User: An arginine sits in a glycine-flanked loop of this target, a DUF3277 domain-containing protein from Geobacillus. How does a 79-residue minibinder meet it?

Target: MKVLEYRFATAPLFHFIASKSMEAGLHVCDGRGKQTVQLFMNDAASEKGKKRIGAIQYEGSNDYAMKEPYIVSWRFERALLPDGLKRDLEAITAFRRDRNVGPSINPNAQSIAFKFEALTDGAKETIEAITAVLKKHARS

Starting binder: MTEKENLEFFLEKAEKLIKNVSDPEDRIDAAYDLIFKSDDEGMFSEEHYIAIFDFVDDFDDGDDEFTLEKFKEFVEKLI

In silico complex, binder last:
């Protein structure tokens, strides 16, 4: 089963984020896993013209196969992001105040993660801000 | 904790979470979830995060069966 066809209660949230990723020019790749998709941006320097920069994941179950995930994360790998994109995404983490969702703020983490429990007005605003940053950098 | 101790702890968690997962695709999902939760806690160097993530991604995008035994063998080489 492809992740985009999955019917968790958080599926509308996952599909919204995936749609915004595609609108911003990212490639959303639905692998064999049922709860994670990979995100690629164009990279003329790489052998395949693309590099993986992150993922969208249904999150929150230690017993994944038996429990409904309650968080969707939009995750970006710090080491693989262009510096400008990394800086702009990090700036969003500093301004965010959503009570239901918070970015990962661990400075030792190798990724920047934006986590959402529901498609609230605050979540939509944050997702639109991330999308705008991604669009700004996708034209390279 | 040291990078070695972090990887050893990661392997302990991986065994507990994956050992009884019979569906190979569910194993891939469990591995991603563990990697991301471990990274949220700051457990990985850049080199280890990339290597472990890429290992699982190759199974997610490939035809081979992801197993705990293959994952343990790979991660142990990083220690």
């Amino acid at each position: 089963m492809k992740v985009l066809e999955y019917r968790f209660a958080t599926a509308p949230l996952f599909h919204f984020i995936a749609s915004k990723s595609m609108e911003a020019g990212l490639h959303v790749c639905d692998g064999r896993g049922k709860q994670t998709v990979q995100l690629f941006m164009n990279d003329a320097a790489s052998e395949k013209g693309k590099k993986r920069i992150g993922a969208i994941q249904y999150e929150g179950s230690n017993d994944y196969a038996m429990k409904e995930p309650y968080i969707v994360s939009w995750r970006f790998e710090r080491a693989l992001l262009p510096d400008g994109l990394k800086r702009d995404l990090e700036a969003i983490t500093a301004f965010r105040r959503d009570r239901n969702v918070g970015p990962s703020i661990n400075p030792n983490a190798q990724s920047i993660a934006f986590k959402f429990e529901a498609l609230t007005d605050g979540a939509k605003e944050t997702i639109e801000a991330i999308t705008a940053v991604l669009k700004k950098h996708a034209r390279s | 904790m040291t990078e070695k101790e972090n990887l050893e702890f990661f392997l302990e968690k991986a065994e507990k979470l994956i050992k009884n997962v019979s569906d190979p695709e569910d194993r891939i999902d469990a591995a991603y979830d563990l990697i991301f939760k471990s990274d949220d806690e700051g457990m990985f160097s850049e080199e280890h995060y990339i290597a472990i993530f890429d290992f699982v991604d190759d199974f997610d995008d490939g035809d081979d069966e992801f197993t705990l035994e293959k994952f343990k063998e790979f991660v142990e080489k990083l220690i």

Model: The binder's second and third helices lie across the target's strands and that loop, G31 to Q35, where R32 meets the binder's backbone. All structures and effects here come from comparing computed models, and none is measured. Swaps are always in the binder, and the residues they contact are the target's.

User: The first variant combines K37I, E46N, D57A and D60N. K37 grazes the target, E46 touches A79, D57 salt-bridges R52, and D60 hydrogen-bonds the backbone of R32 and G33. Does the binder become less sticky?

Model: Yes, it is predicted to be far less sticky. N46 bonds to Q110, but A57 loses the salt bridge and N60 keeps only part of the loop bonding. Those losses may matter, though no swap is isolated.

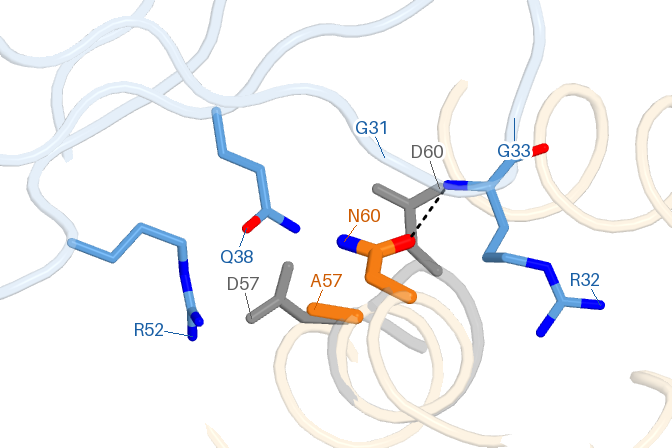
D60N and D57A near target G31, R32, G33 and R52, with old side chains gray, new ones orange and target residues blue. Throughout, dashed lines are the polar contacts of just the one model drawn; the text counts only contacts that most of the models share.

User: D29 bonds to the backbone of K34 and Q35. Does D29N undermine the starting design?

Model: Yes, the predicted binding weakens. N29 holds only Q35. A carboxylate probably suits this loop because both oxygens can accept backbone hydrogen bonds.

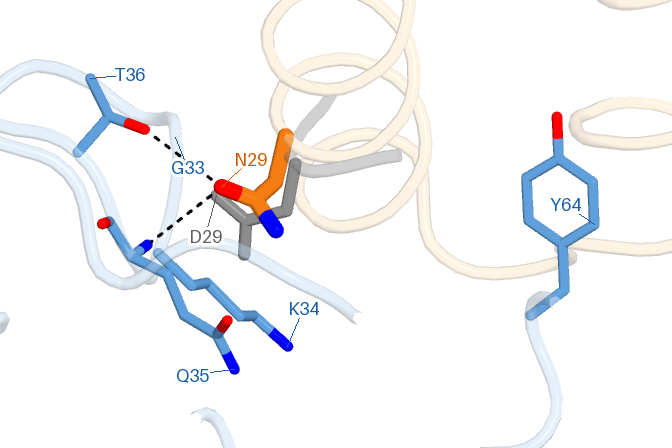
D29N beside target G33, K34 and Q35.

User: Y32 rests on T36 and hydrogen-bonds Q38. Could Y32S tighten the hold?

Model: No, the modelled hold is looser. Serine makes no lasting contact, apparently too short to reach the strand, and binder D33 loses its bond to Q57.

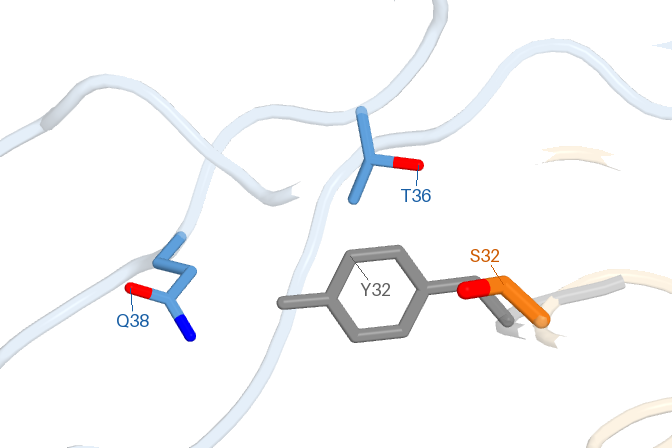
Y32S with target T36 and Q38.

User: E25 lies against R32 and K34. Is the E25P variant less sticky?

Model: No, it is predicted to be about equally sticky. Proline still touches K34, and binder F59 loses a backbone bond to R32, suggesting some tolerance at this edge.

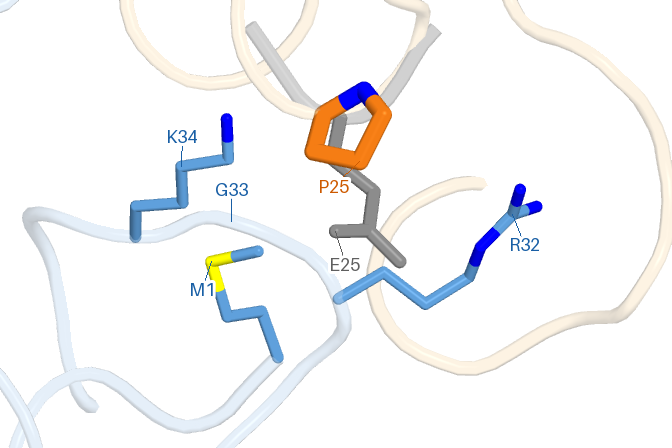
E25P near target R32 and K34.

User: F53 sits against Q38, R52 and E77. Does F53L undermine the interface?

Model: No, it improves the prediction and becomes the running best. Leucine keeps R52 and E77, while binder Y49 gains a bond to E77 and I50 reaches L80, although D54 loses its R52 salt bridge. The smaller side chain may let the helix settle better.

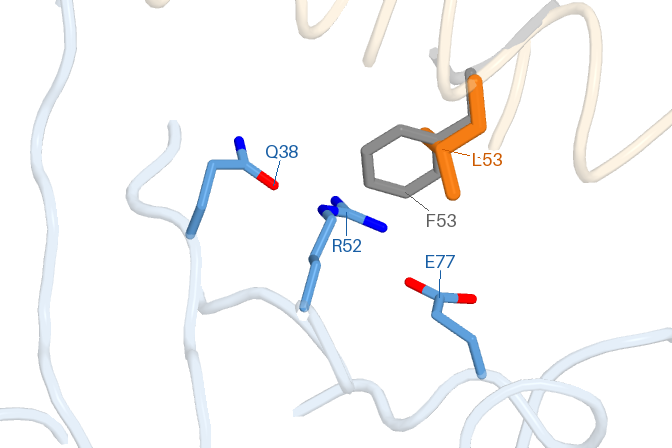
F53L among target Q38, R52 and E77.

User: Next come V21I, D33N, I50F and E65D. D33 bonds to Q57 and G60, I50 touches A79 and L80, and the others have no steady partner. Could these tighten the hold?

Model: No, the computed hold stays similar. N33 trades its bonds for contact with Y64, F50 adds E77, and D65 pairs with R32 as two backbone bonds to that arginine disappear. Gains and losses may cancel.

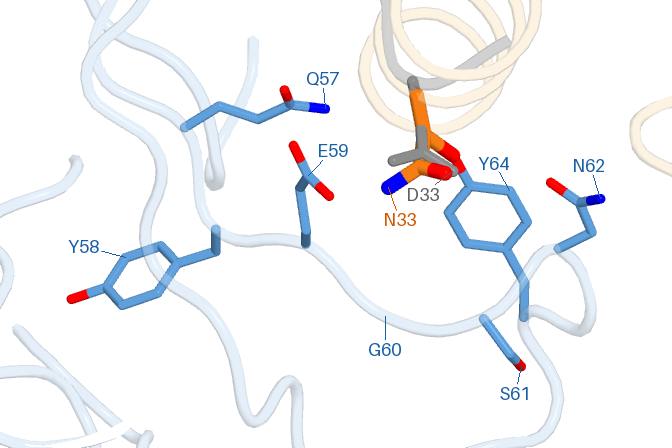
D33N near target Q57, G60 and Y64.

User: In the running best, E25 also salt-bridges K2. Does E25D make the binder less sticky?

Model: No, predicted stickiness is about equal. D25 pairs with R32 instead, while binder F59 and G62 lose their backbone bonds to it, perhaps an even exchange.

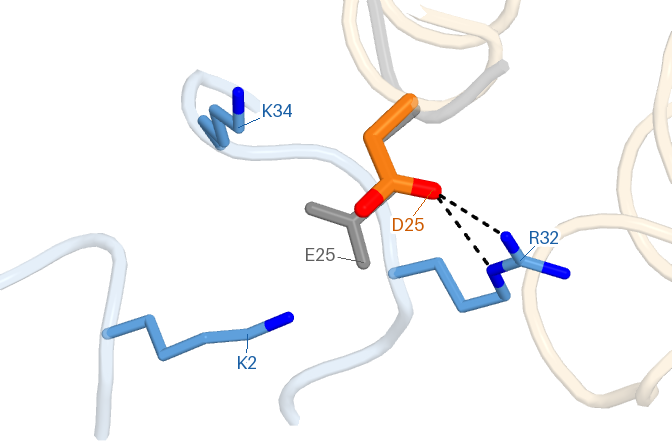
E25D with target K2, R32 and K34.

User: K37 bonds to G60, D40 salt-bridges R75 and K115, E46 touches A79, and I50 touches A79 and L80. Do K37F, D40Y, E46M and I50L undermine the running best?

Model: Yes, the model has them undermining it. F37 makes no steady contact, L50 keeps only L80, and Y40 lies against S104 and K115 without either salt bridge. Lost charge pairing is one plausible cause.

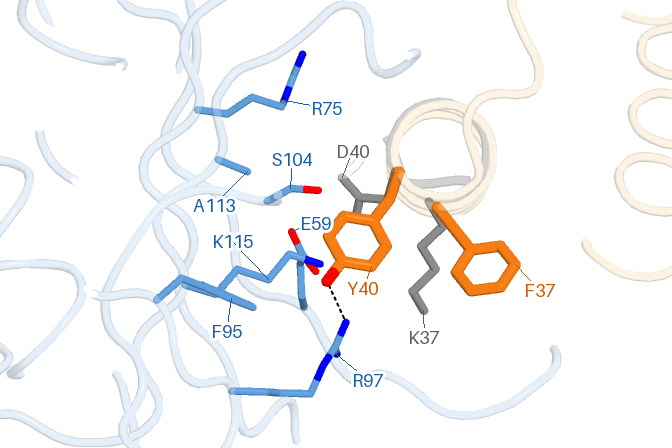
D40Y and K37F near target E59, R75, S104 and K115.

User: D61 only grazes K48. Could D61N tighten the hold?

Model: No, the expected hold is similar. N61 merely brushes G31, so this position seems peripheral.

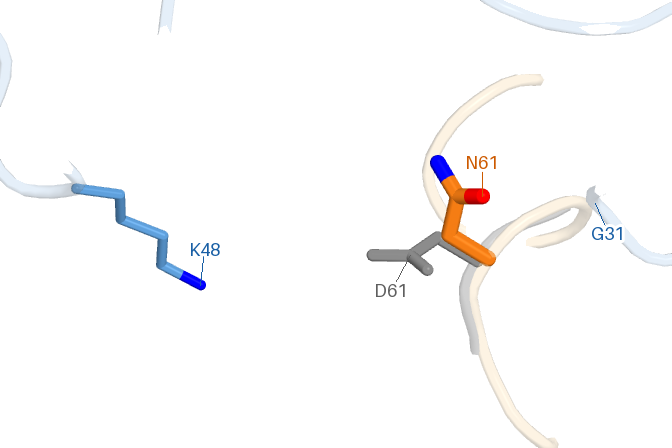
D61N with target G31 and K48.

User: Consider D33N, D40N, D57E and D63E. D33 bonds to Q57 and G60, D40 pairs with R75 and K115, D57 pairs with R52, and D63 grazes R32. Is this variant less sticky?

Model: Yes, less sticky in the prediction. E57 retains its salt bridge, but N33 loses its bonds and N40 offers just a hydrogen bond to R75. Neutralizing position 40 is a suspect again, even with like-charged target E59 nearby.

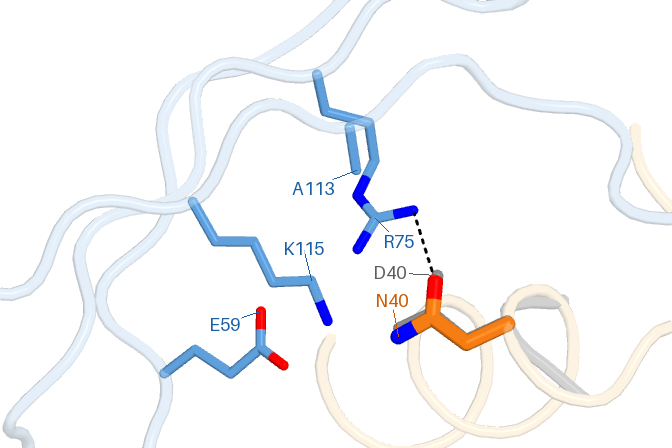
D40N near target E59, R75 and K115.

User: Does D33Q alone, replacing that partner of Q57 and G60, undermine the running best?

Model: No, it is predicted to keep pace. Q33 bonds to Q35 and the Y58 backbone and touches Y64, so alternative polar partners apparently suffice.

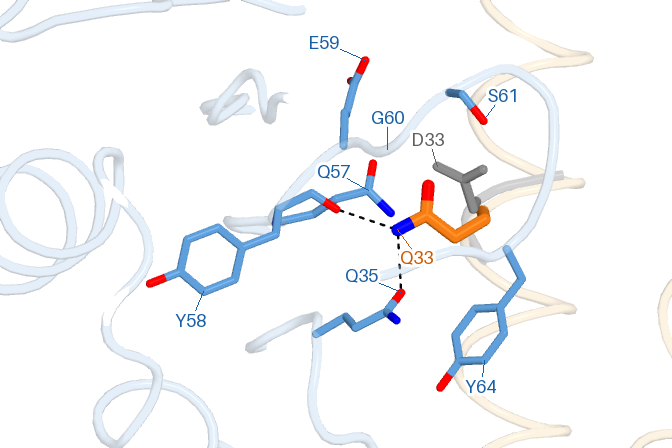
D33Q with target Q35, Q57, Y58, G60 and Y64.

User: E25 pairs with K2, Y49 bonds to E77, D57 pairs with R52, and F59's backbone bonds to R32. Could E25W, Y49S, D57Y and F59W tighten the hold?

Model: No, the modelled hold is much looser. Y57 spreads over Q38, F40 and R52, and W59 keeps its bond, but W25 loses K2 and S49 loses E77. Removing the ring at 49 may loosen the third helix, though the blame cannot be separated.

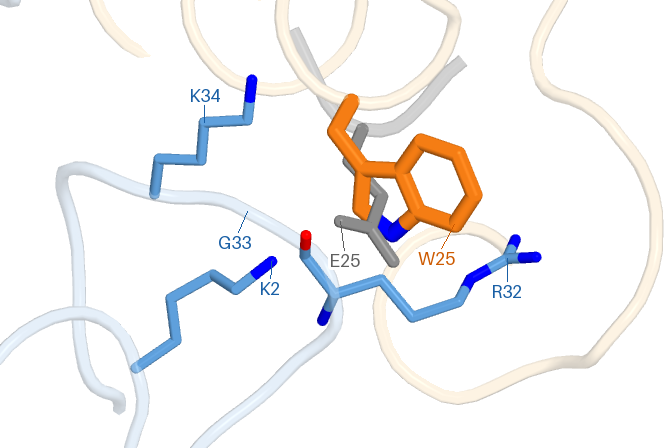
E25W beside target K2, R32 and K34.

User: Y32 bonds to Q38, Y49 bonds to E77, L53 touches R52 and E77, and D57 pairs with R52. Do Y32F, Y49F, L53I and D57E make the binder less sticky?

Model: Yes, predicted stickiness falls. Both phenylalanines still pack but lack hydroxyls for hydrogen bonding, I53 loses E77, and E57 loses R52. The hydroxyls may count, as may leucine's shape.

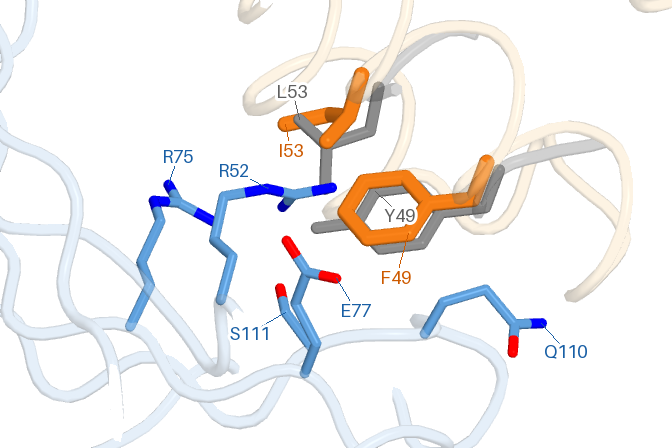
Y49F and L53I near target R52, E77 and Q110.

User: K16 and L17 lie by Y64, L53 touches R52 and E77, and D60 grips the R32 loop. Do K16N, L17E, L53F and D60A undermine the running best?

Model: Yes, severely in the model. A60 keeps only the backbone-to-backbone bond with R32, and with F53 restored, binder I50 loses L80. Both variants replacing D60 fare very poorly, which suggests its carboxylate matters, though other swaps accompany it.

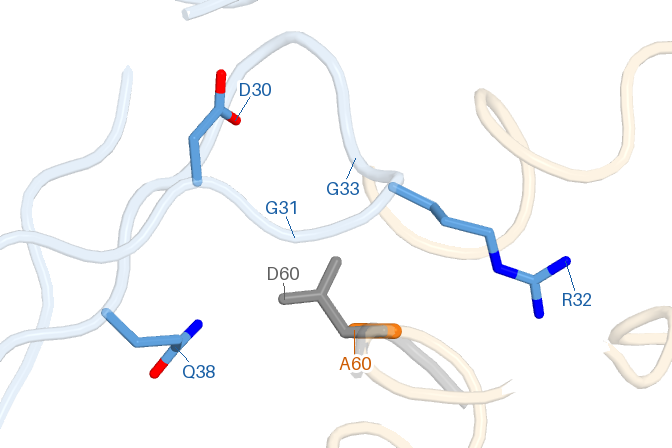
D60A beside target G31, R32 and G33.

User: V21 has no steady partner, E25 pairs with K2, K37 bonds to G60, and D57 pairs with R52. Could V21I, E25D, K37S and D57Y tighten the hold?

Model: No, the predicted hold stays similar. I21 reaches Y64, D25 pairs with R32, and Y57 covers Q38, F40 and R52. Losing the G60 bond and two backbone bonds to R32 may offset this.

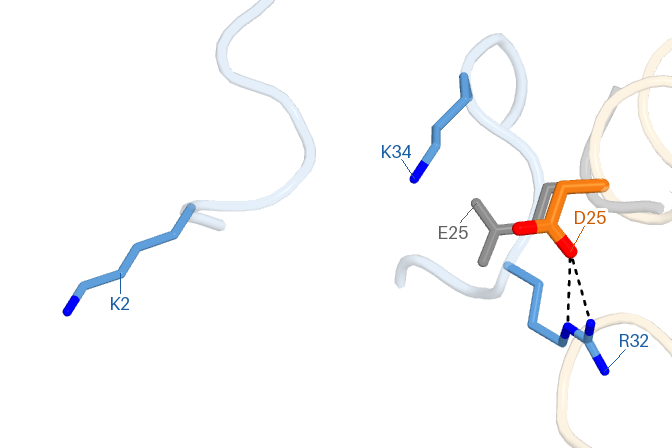
E25D amid target K2, R32 and K34.

User: F36 touches A55, Q57 and R75, S45 grazes Q110, D57 pairs with R52, and K77 has no steady partner. With F36I, S45E, D57Y and K77S, is the binder less sticky?

Model: No, it is predicted to be stickier, and becomes the running best. I36 sits against E59 and R75, Y57 covers Q38, F40 and R52, and binder D54 regains R52, although D40 loses R75. Better packing is plausible, but D57Y also appears in variants that bring no gain, so it cannot take the credit alone.

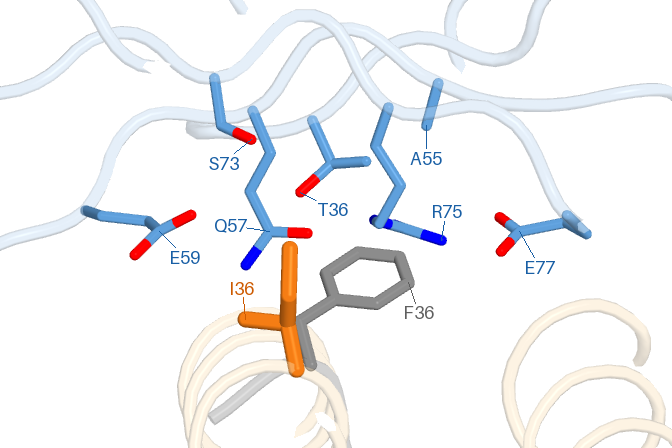
F36I among target A55, Q57, E59 and R75.

User: Y32 now touches T36 and bonds to Q38 and, through its backbone, Q57. Does Y32K undermine the running best?

Model: Yes, computed binding weakens. K32 keeps only T36, and binder Y57 loses F40. Lysine has length but probably cannot replace a ring tipped with a hydroxyl.

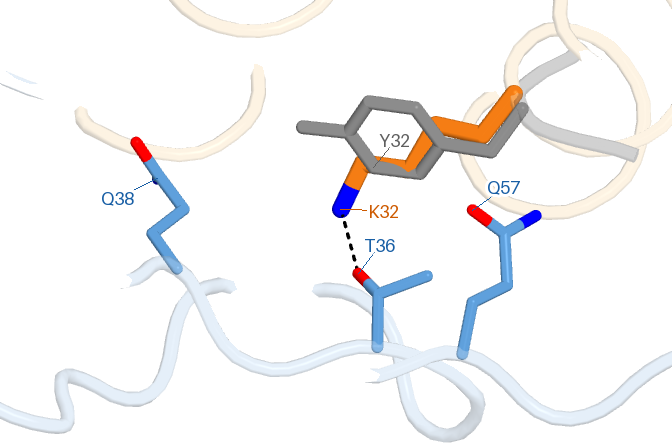
Y32K with target T36, Q38 and Q57.

User: R27 has no steady partner, D33 and E45 only graze the target, and I50 touches A79 and L80. Could R27F, D33Y, E45R and I50S tighten the hold?

Model: No, the expected hold is looser. The first three add no firm contact, S50 hardly reaches A79, and binder E25 slips off R32 and K34. Lost hydrophobic packing at 50 may contribute.

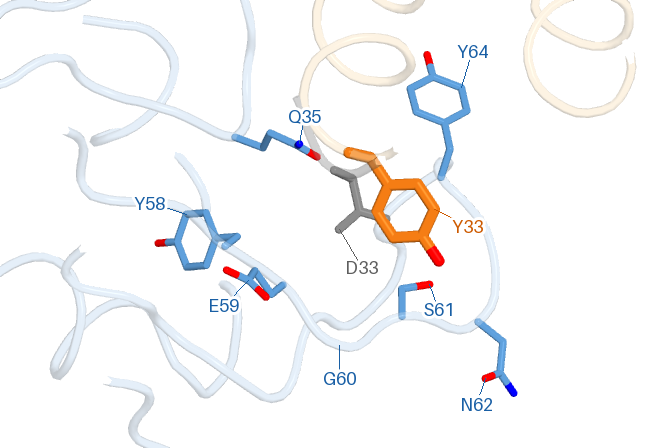
D33Y near target S61, N62 and Y64.

User: Which design is best overall, and what does this target want?

Model: The best carries F53L plus F36I, S45E, D57Y and K77S, and is predicted to bind far better than the start.

Final binder: MTEKENLEFFLEKAEKLIKNVSDPEDRIDAAYDLIIKSDDEGMFEEEHYIAILDFVYDFDDGDDEFTLEKFKEFVESLI

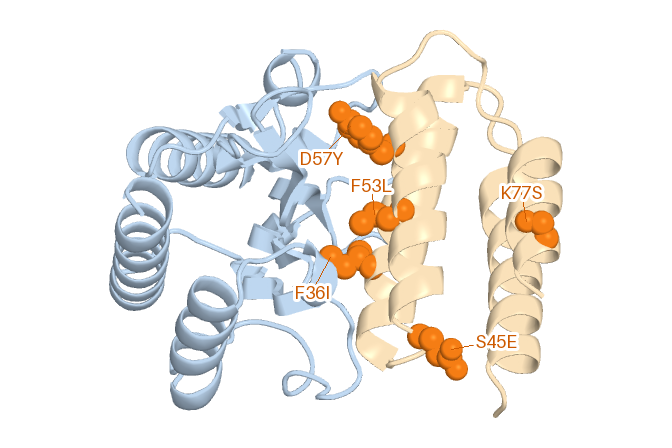
The whole final complex, with the target pale blue, the binder pale orange and changed side chains as orange spheres.

The predictions favor aspartates at binder positions 29 and 60 to grip the backbone of the target's R32 loop, tyrosine at 32 for T36 and Q38, and leucine over phenylalanine at 53 beside E77. Combined swaps give weaker support for D40 by K115, Y49 by E77, a hydrophobic residue at 50 by A79 and L80, and I36 together with Y57 against the strands. Binder D39, bonded to Q110 and S111, remains untested, while positions 25, 33 and 61 tolerate some change. The predictions argue against neutralizing the aspartates at 29, 40 and 60, replacing either tyrosine at 32 or 49, or shrinking 50 to serine.